Student: The target is a polymerase beta nucleotidyltransferase domain-containing protein from Clostridia.

Target sequence: MYKRFTLNEQEKTNISDRIKRLLIERKEISFAYLFGSFVTDPFFRDIDAGVYLQAENMSPKQTLDYELSLGAGLEGEIHYPLDIKVLNYAPVPLCHSASSGVLLFSRNEDMRFEWVERTWDMYLDMEYFLRSNLRDLLLPEEEGTHRDRF

Starting minibinder: DILEKLEEFKEVLKRFFGGEDYYDEEADELLEEVEELIEKVSNGEFDEEDLEEVEEVMDKTEDYMKNH

The predicted pose of the binder on its target:
Amino acid sequence: MYKRFTLNEQEKTNISDRIKRLLIERKEISFAYLFGSFVTDPFFRDIDAGVYLQAENMSPKQTLDYELSLGAGLEGEIHYPLDIKVLNYAPVPLCHSASSGVLLFSRNEDMRFEWVERTWDMYLDMEYFLRSNLRDLLLPEEEGTHRDRF
Amino acid sequence: DILEKLEEFKEVLKRFFGGEDYYDEEADELLEEVEELIEKVSNGEFDEEDLEEVEEVMDKTEDYMKNH
Repeated sequence: MYKRFTLNEQEKTNISDRIKRLLIERKEISFAYLFGSFVTDPFFRDIDAGVYLQAENMSPKQTLDYELSLGAGLEGEIHYPLDIKVLNYAPVPLCHSASSGVLLFSRNEDMRFEWVERTWDMYLDMEYFLRSNLRDLLLPEEEGTHRDRF
Repeated sequence: DILEKLEEFKEVLKRFFGGEDYYDEEADELLEEVEELIEKVSNGEFDEEDLEEVEEVMDKTEDYMKNH
């Protein structure tokens, strides 16, 4: 059984501030975003938070353990379920969604801007590729094309 | 060249999905579908039904982008 929550704008602001305060105490987090239905919709089931870590070389298991441990700890403090996503290894669509959300804090603006630029460059490259390049393969051979004869 | 375009699609997908360090079953399935299409082209087995599969994979990828 899942729950849906709704909060007014002041309540959302209060919860966001609490999440920011809890996350900023963790020095390994370079920057963090809130995104997803908590930010965009009147109802939500959990709070999506993206975090970009200073640490490198985390295995998938270490990443999942970090996400679950942090999420559970924050849920105990704010009493809403959080879905923590480590942005360092996340797919581009997830990173794009996070970067389009609400910035909670940043310790390194150069790193954040570089990540945002890289994320959007890759997202737009895929969007362009899907709209333009591969669809040409689905079109009938163009009239007057004589490639097969040559 | 359809082979060249499918190879490009595969490489773009790999970068898009964050590589081997992040598991996503839907992303893995999309990549596998593209690899199978590439194999068919390479073997001379690519036909009109496979063109429909290319379009389907592209639509699935677009839906993936919209849901994340």

Tutor: Every structure and binding outcome here is a computed prediction, with no experiment behind it.

Student: What's the verdict on histidine in place of the binder's Phe16, with phenylalanine in place of His68?

Tutor: Favourable: predicted binding improves. The starting design has no reliable placement on the target, but this mutant does. His16, in helix 1, rests against the target's Val92, Met122 and Met126 and hydrogen-bonds to the backbone of Met122, which a phenylalanine side chain cannot do. Its own backbone bonds to that of Val92. At the binder's tail, Phe68 covers the target's nonpolar Pro93 and Leu94 and makes a backbone hydrogen bond to Ser97. Either substitution could be responsible, and both enter the template, our best design so far.

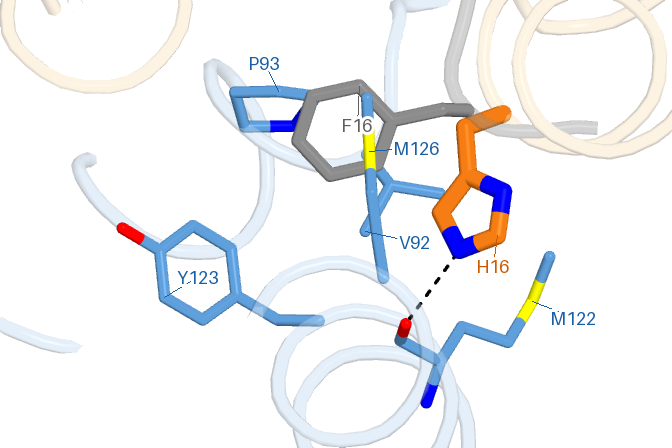
Histidine in place of Phe16, with the old side chain gray, the new one orange, and target residues including Val92, Met122 and Met126 blue. The close-ups each come from a single predicted structure, whose polar contacts are dashed; only those that persist from model to model count as bonds in the text.

Student: Would isoleucine in place of Tyr22, with leucine in place of Phe68, make a stronger or a weaker candidate?

Tutor: Weaker, the predictions suggest, with no dependable pose. In the template, the loop residue Tyr22 lies against the target's Tyr89, Ala90 and Pro91, and Phe68 against Pro93 and Leu94. Aromatic rings stack well on proline, so smaller, branched side chains may cover these patches poorly.

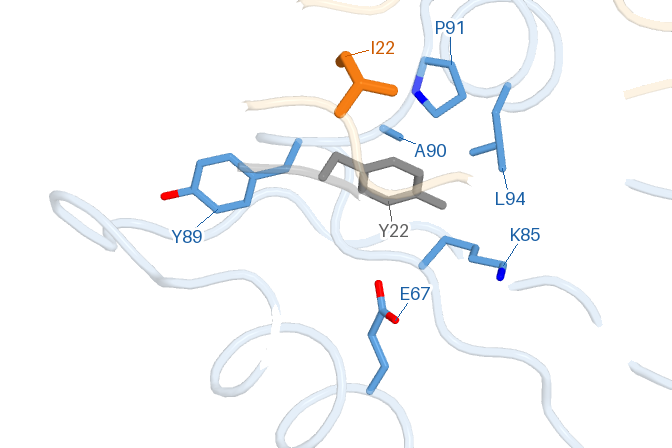
Isoleucine in place of Tyr22, with the target's Tyr89, Ala90 and Pro91.

Student: Is binding diminished with tryptophan in place of Glu8 and methionine in place of Tyr22?

Tutor: Yes, diminished in the model, and the placement again becomes uncertain. Glu8 lies against the target's Phe129, where tryptophan may be too bulky. Removing the Tyr22 ring is common to this mutant and the previous one, which makes it a suspect.

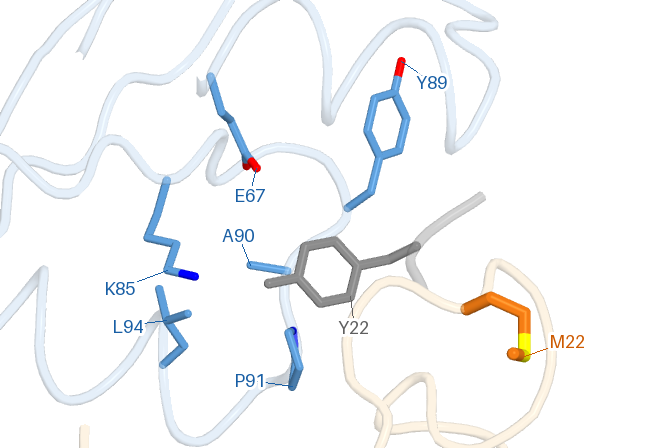
Methionine in place of Tyr22, laid onto the template's pose, with the target's Tyr89, Ala90 and Pro91.

Student: What's the verdict on leucine in place of Tyr23 and alanine in place of Asp47?

Tutor: Neutral. Predicted binding is essentially unchanged. Neither original loop residue keeps a lasting contact with the target. Ala47 makes none either, and Leu23 only grazes the target's Pro60 and Leu64. The template stays.

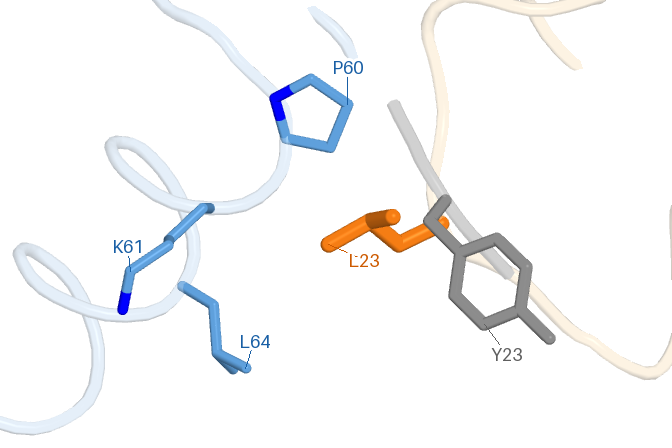
Leucine in place of Tyr23, with the target's Pro60, Lys61 and Leu64.

Student: Would leucines in place of both Lys5 and Phe9 give a stronger or a weaker candidate?

Tutor: Weaker, it seems: the model no longer settles on a pose. In the template's first helix, Lys5 meets the target's Leu137, while Phe9 reaches Phe129, Leu130 and Leu134. A smaller side chain might underfill that hydrophobic patch, but this pair cannot show which substitution matters.

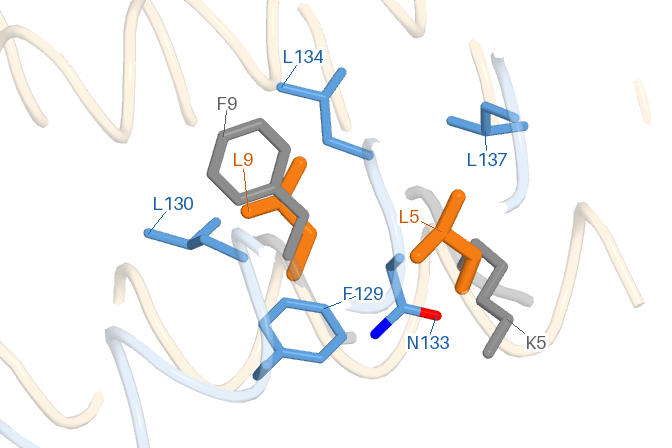
Leucines in place of Lys5 and Phe9, with the target's Phe129, Leu130, Leu134 and Leu137.

Student: Is binding diminished with tyrosine in place of Val12 and leucine in place of Glu62?

Tutor: No; it is predicted to be greatly enhanced. Tyr12 keeps valine's contacts with the target's Met126 and Phe129 and extends to Asp125, forming a hydrogen bond. In helix 3, Glu62 had a salt bridge to the target's Arg135; Leu62 instead nestles against Glu127, Leu130 and Arg131. Even charged residues have carbon stems that a leucine can cover. The binder's Leu13 also gains contact with Met126, and its Met65 a backbone hydrogen bond to Tyr123. Broader nonpolar contact plausibly explains the gain, and both substitutions join the template.

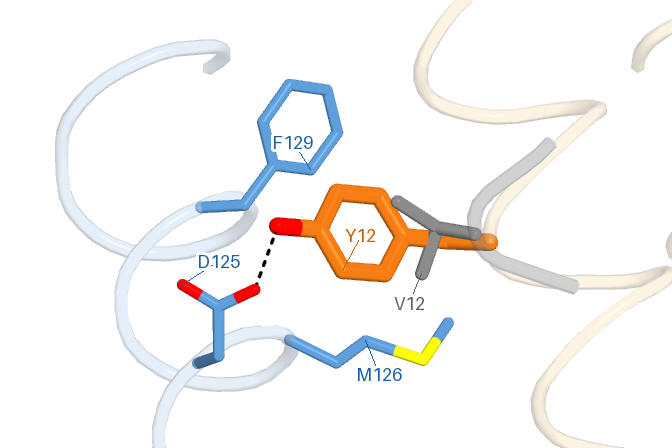
Tyrosine in place of Val12, with the target's Asp125, Met126 and Phe129.

Student: What's the verdict on isoleucine in place of Tyr22, now with asparagine in place of Asp59?

Tutor: Very unfavourable, with far weaker predicted binding and no trustworthy pose. The mutant gives up the ring that lies on the target's Pro91, and the charge that pairs Asp59 with the target's Arg135. Suspicion of losing Tyr22 grows, though the salt bridge could matter too.

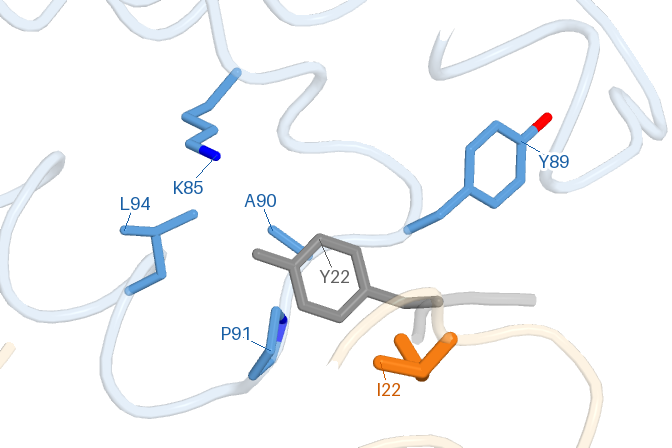
Isoleucine in place of Tyr22, with the target's Tyr89, Pro91 and Leu94.

Student: Would isoleucine in place of Leu62, with phenylalanine in place of Met65, be stronger or weaker?

Tutor: Much weaker, by prediction, and the binder cannot be placed reliably. Leu62 sits against the target's Glu127, Leu130 and Arg131, and Met65 fits among Pro93, Tyr123, Met126 and Glu127. Both replacements are hydrophobic, so shape is the likelier problem: isoleucine branches close to the backbone, and phenylalanine lacks methionine's flexibility.

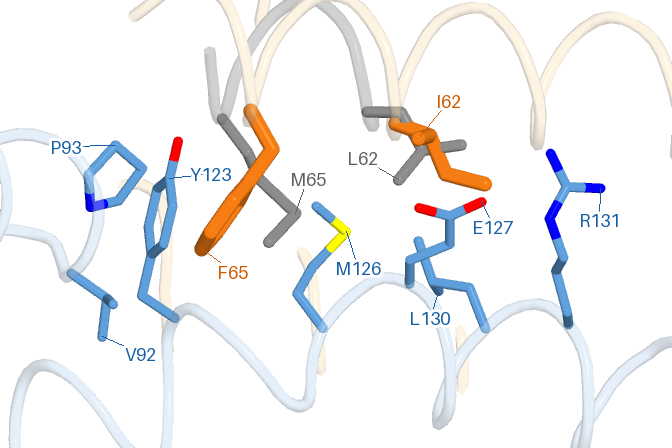
Isoleucine in place of Leu62 and phenylalanine in place of Met65, with the target's Pro93, Tyr123, Met126, Glu127 and Leu130.

Student: Is binding diminished with methionine in place of Tyr12 and phenylalanine in place of Met65?

Tutor: Yes, sharply diminished in the model, which finds no convincing pose. Methionine cannot reproduce the hydrogen bond from Tyr12 to the target's Asp125, and position 65 again presents a rigid ring beside the target's Pro93 and Met126. Either could cause the decline.

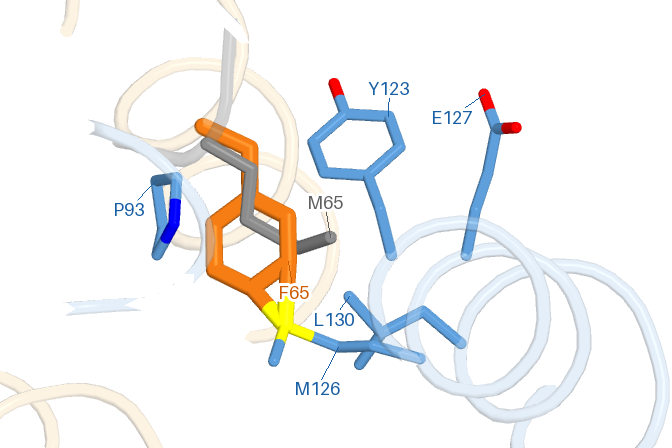
Phenylalanine in place of Met65, with the target's Pro93, Tyr123, Met126 and Glu127.

Student: What's the verdict on alanine in place of Glu55 and aspartate in place of Lys66?

Tutor: Favourable: computed binding improves. Glu55 had a salt bridge to the target's Arg135 and contact with Leu138, whereas Ala55 just brushes Leu134 and Leu137. Lys66 stood near the target's Arg131, positive against positive; Asp66 removes that pairing and lightly meets Tyr123. Relief of repulsion may outweigh the lost bridge. Other contacts shift too, with the binder's Lys5 and Met58 reaching the target's Asn133. Both substitutions go into the template.

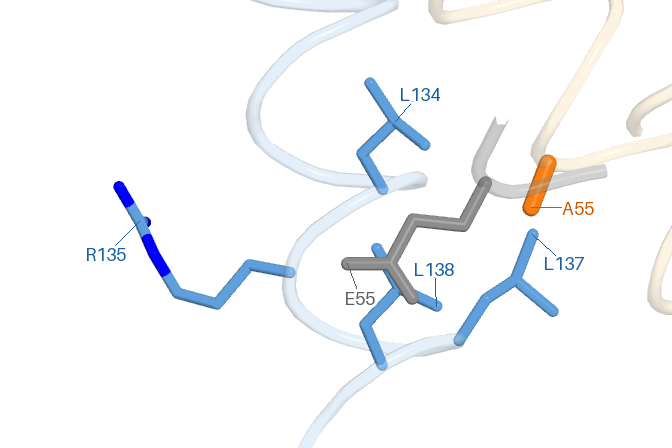
Alanine in place of Glu55, with the target's Leu134, Arg135, Leu137 and Leu138.

Student: Would leucine in place of Lys5, with proline in place of Gly19, make a stronger or a weaker candidate?

Tutor: Stronger, the predictions suggest. Leu5 keeps lysine's contact with the target's Asn133 and adds Phe129, a natural partner for leucine. Gly19 had no persistent contact, but Pro19 leans on the target's Tyr89 and may stiffen the loop. Nearby, the binder's Asp21 reaches Pro60, and its Tyr22 hydrogen-bonds to the target backbone at Met58 and Ser59, though the binder's Leu13 and Phe17 lose some contact. Both substitutions are kept, so Leu5 can work with a different partner and template.

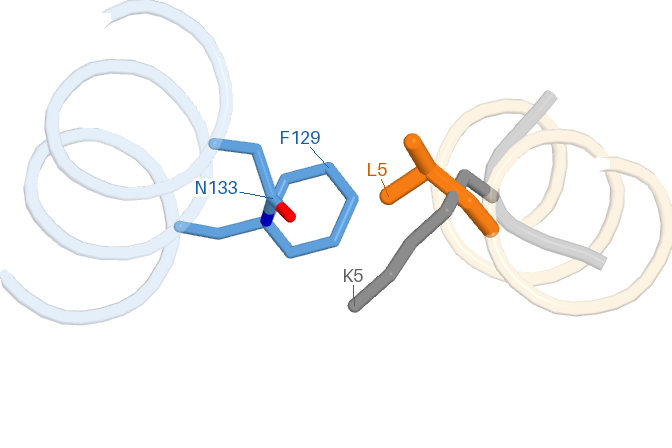
Leucine in place of Lys5, with the target's Phe129 and Asn133.

Student: Is binding diminished with valine in place of Leu13 and serine in place of Asp66?

Tutor: No, it is predicted to be undiminished, though no better. Either residue at 13 only skims the target's Met126. Ser66 drops the hydrogen bond that Asp66 now makes to the target's Tyr123, while the binder's Phe17 gains contact with Pro91, Pro93 and Met126. That bond appears dispensable, and the template stays.

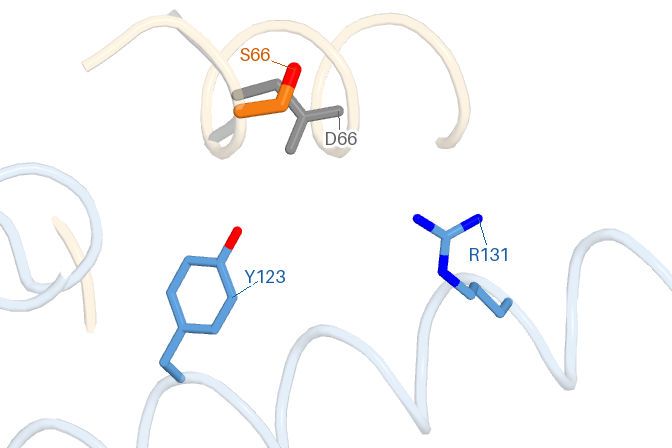
Serine in place of Asp66, with the target's Tyr123 and Arg131.

Student: What's the verdict on tyrosine in place of Phe17 and glutamine in place of Asp21?

Tutor: Unfavourable, with weaker predicted binding. Tyr17 sits more fully on the target's Pro91 than phenylalanine does, but Gln21 has only a glancing contact with Pro60, where Asp21 rested. Despite some gains elsewhere, the binder's His16 loses its bond to Met122, and Leu5 and Pro19 lose Phe129 and Tyr89, respectively. The binder may be shifting at the expense of its existing contacts.

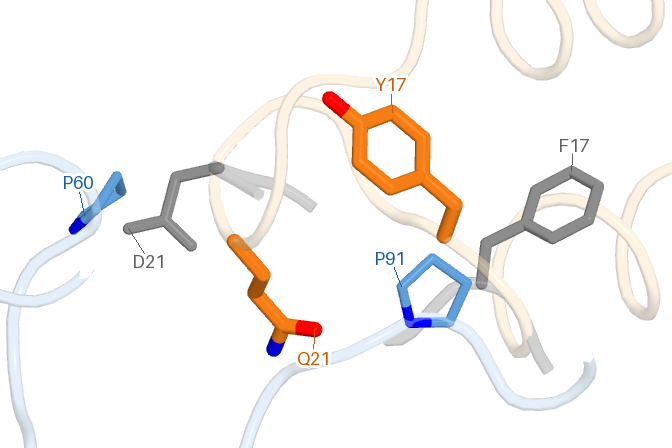
Tyrosine in place of Phe17 and glutamine in place of Asp21, with the target's Pro60 and Pro91.

Student: Would glutamine in place of Glu8, again with tyrosine in place of Phe17, be stronger or weaker?

Tutor: Weaker, it seems from the model. Gln8 meets the target's Phe129 just as glutamate does. Tyr17 again settles on the target's Pro91, while the binder's Phe68 loses that proline, so the rings may compete. Tyr17 is the shared suspect in these two mutants, though it never appears alone.

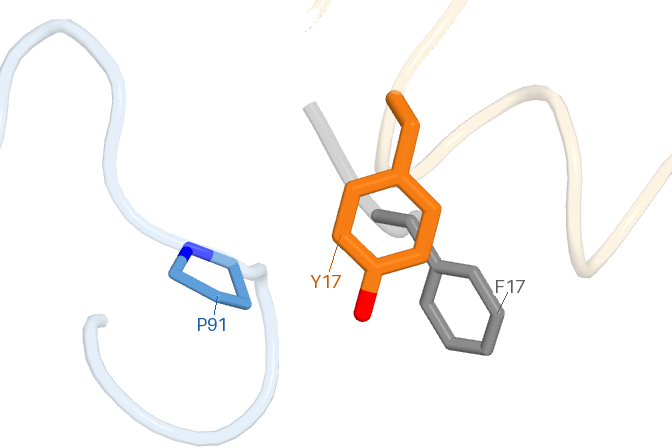
Tyrosine in place of Phe17, with the target's Pro91.

Student: Is binding diminished with leucine in place of Phe9 and serine in place of Asn67?

Tutor: No, predicted binding holds about level. Leu9 retains the target's Phe129 but lets go of Leu130, and the binder's Met58 loses Leu134. Neither residue at 67 engages the target steadily. This template seems to tolerate Leu9, so the earlier double-leucine result may depend on the combination or the older background. Neither substitution is kept.

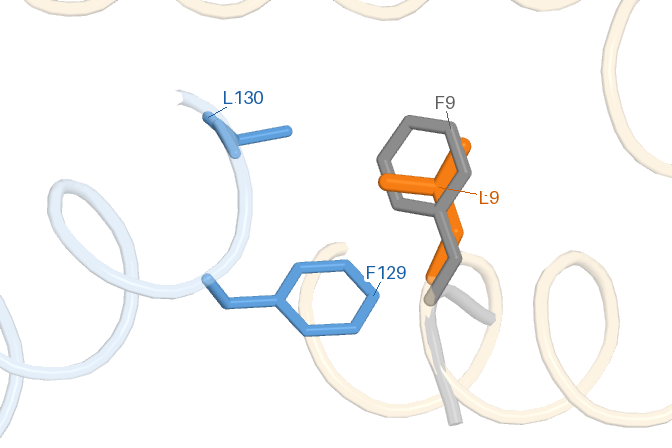
Leucine in place of Phe9, with the target's Phe129 and Leu130.

Student: What's the verdict on leucine in place of Ile2 and arginine in place of Glu48?

Tutor: Neutral, with computed binding much the same. Leu2 picks up a faint contact with the target's Phe150, and Arg48 loses an equally faint one. Both positions look peripheral, and the template stands.

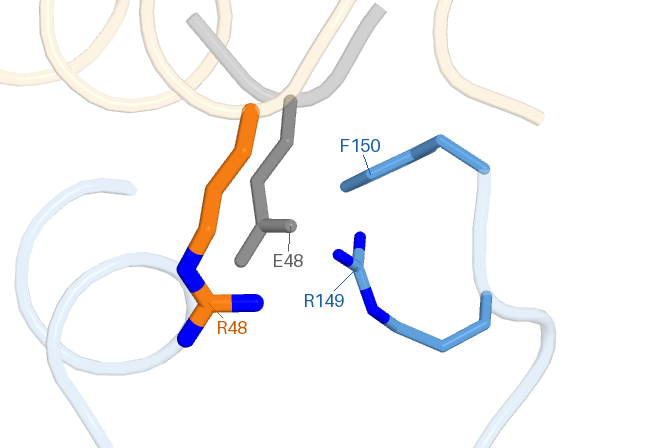
Arginine in place of Glu48, with the target's Arg149 and Phe150.

Student: Would arginine in place of Tyr12, with methionine in place of Asp66, be stronger or weaker?

Tutor: Neither; it seems equivalent in the predictions, so the template remains. Arg12 trades tyrosine's hydrogen bond to the target's Asp125 for a salt bridge and still lies along Met126 and Phe129. A long side chain with a hydrogen-bond donor at its tip appears to suit this spot. Met66 gives up the bond to the target's Tyr123, again without an evident net cost.

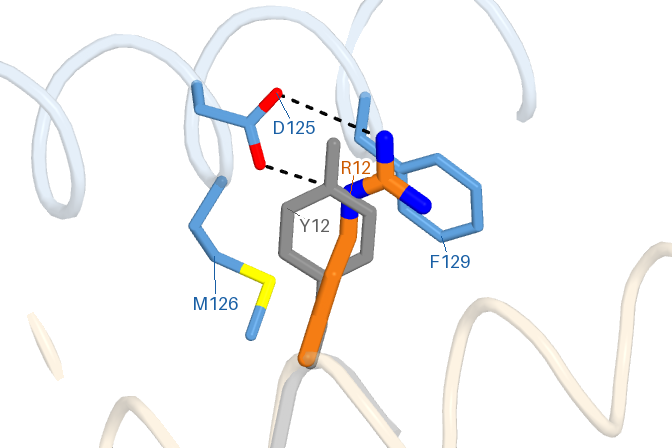
Arginine in place of Tyr12, with the target's Asp125, Met126 and Phe129.

Student: Is binding diminished with valine in place of Gly18 and phenylalanine in place of Ala55?

Tutor: Yes, greatly diminished in the model. Phe55 makes fuller contact than alanine with the target's Leu134, Leu137 and Leu138, but Val18 loses glycine's light contact with Tyr89, Ala90 and Pro91. The binder's His16 also loses Met126 and its bond to Met122, and Leu5 loses Phe129. Valine may distort a turn that needs glycine, or the new ring may lever the binder aside.

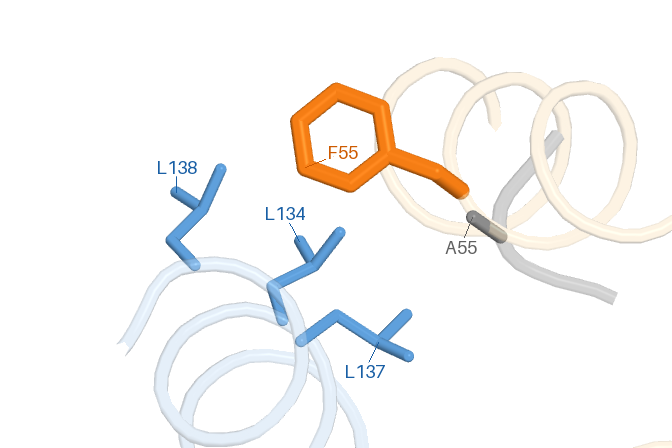
Phenylalanine in place of Ala55, with the target's Leu134, Leu137 and Leu138.

Student: What's the verdict on aspartate in place of Glu48 and phenylalanine in place of Met65?

Tutor: Unfavourable: predicted binding weakens. Asp48 loses only a marginal contact with the target's Phe150. Phe65 retains the target's Pro93 and Met126 but misses Tyr123 and Glu127, and the binder's Phe68 loses its backbone bond to Ser97. Every mutant containing Phe65 fares worse, which suggests the ring fits poorly.

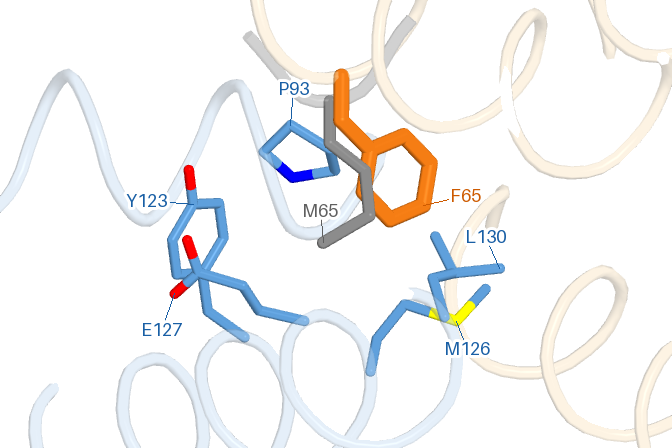
Phenylalanine in place of Met65, with the target's Pro93, Tyr123, Met126 and Glu127.

Student: Which design is best overall?

Tutor: The template carrying Leu5, Tyr12, His16, Pro19, Ala55, Leu62, Asp66 and Phe68. Its interface is modelled with confidence, and its predicted binding is far better than the starting design's.

Final sequence: DILELLEEFKEYLKRHFGPEDYYDEEADELLEEVEELIEKVSNGEFDEEDLEEVAEVMDKTLDYMDNF

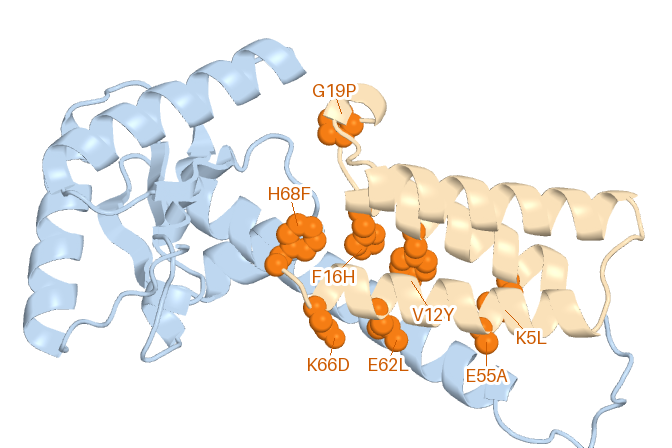
The whole final complex, with the target pale blue, the binder pale orange, and side chains that differ from the start as orange spheres.

Student: What does this target want from a binder?

Tutor: The predictions favor nonpolar cover along the target's helix from Met122 to Leu137. The binder supplies it through Leu5, Phe9, Tyr12 and His16 on one helix, and Leu51, Val54, Met58, Leu62 and flexible Met65 on another. They also favor well-placed polar tips: histidine at 16 for the target's Met122 backbone, and tyrosine or arginine at 12 for its Asp125. Around the target's prolines, rings do well, with the binder's Tyr22 beside Pro60 and Tyr89, Pro19 against Tyr89, and Phe68 over Pro91, Pro93 and Leu94.

Since substitutions come in pairs, the cautions are inferences. The predictions favor keeping Gly18 and Tyr22, leaving position 55 small, and avoiding tyrosine at 17, phenylalanine at 65 and a positive charge at 66, near the target's Arg131. Extra contact at one position appears to be a poor trade when it unseats the rest of the interface.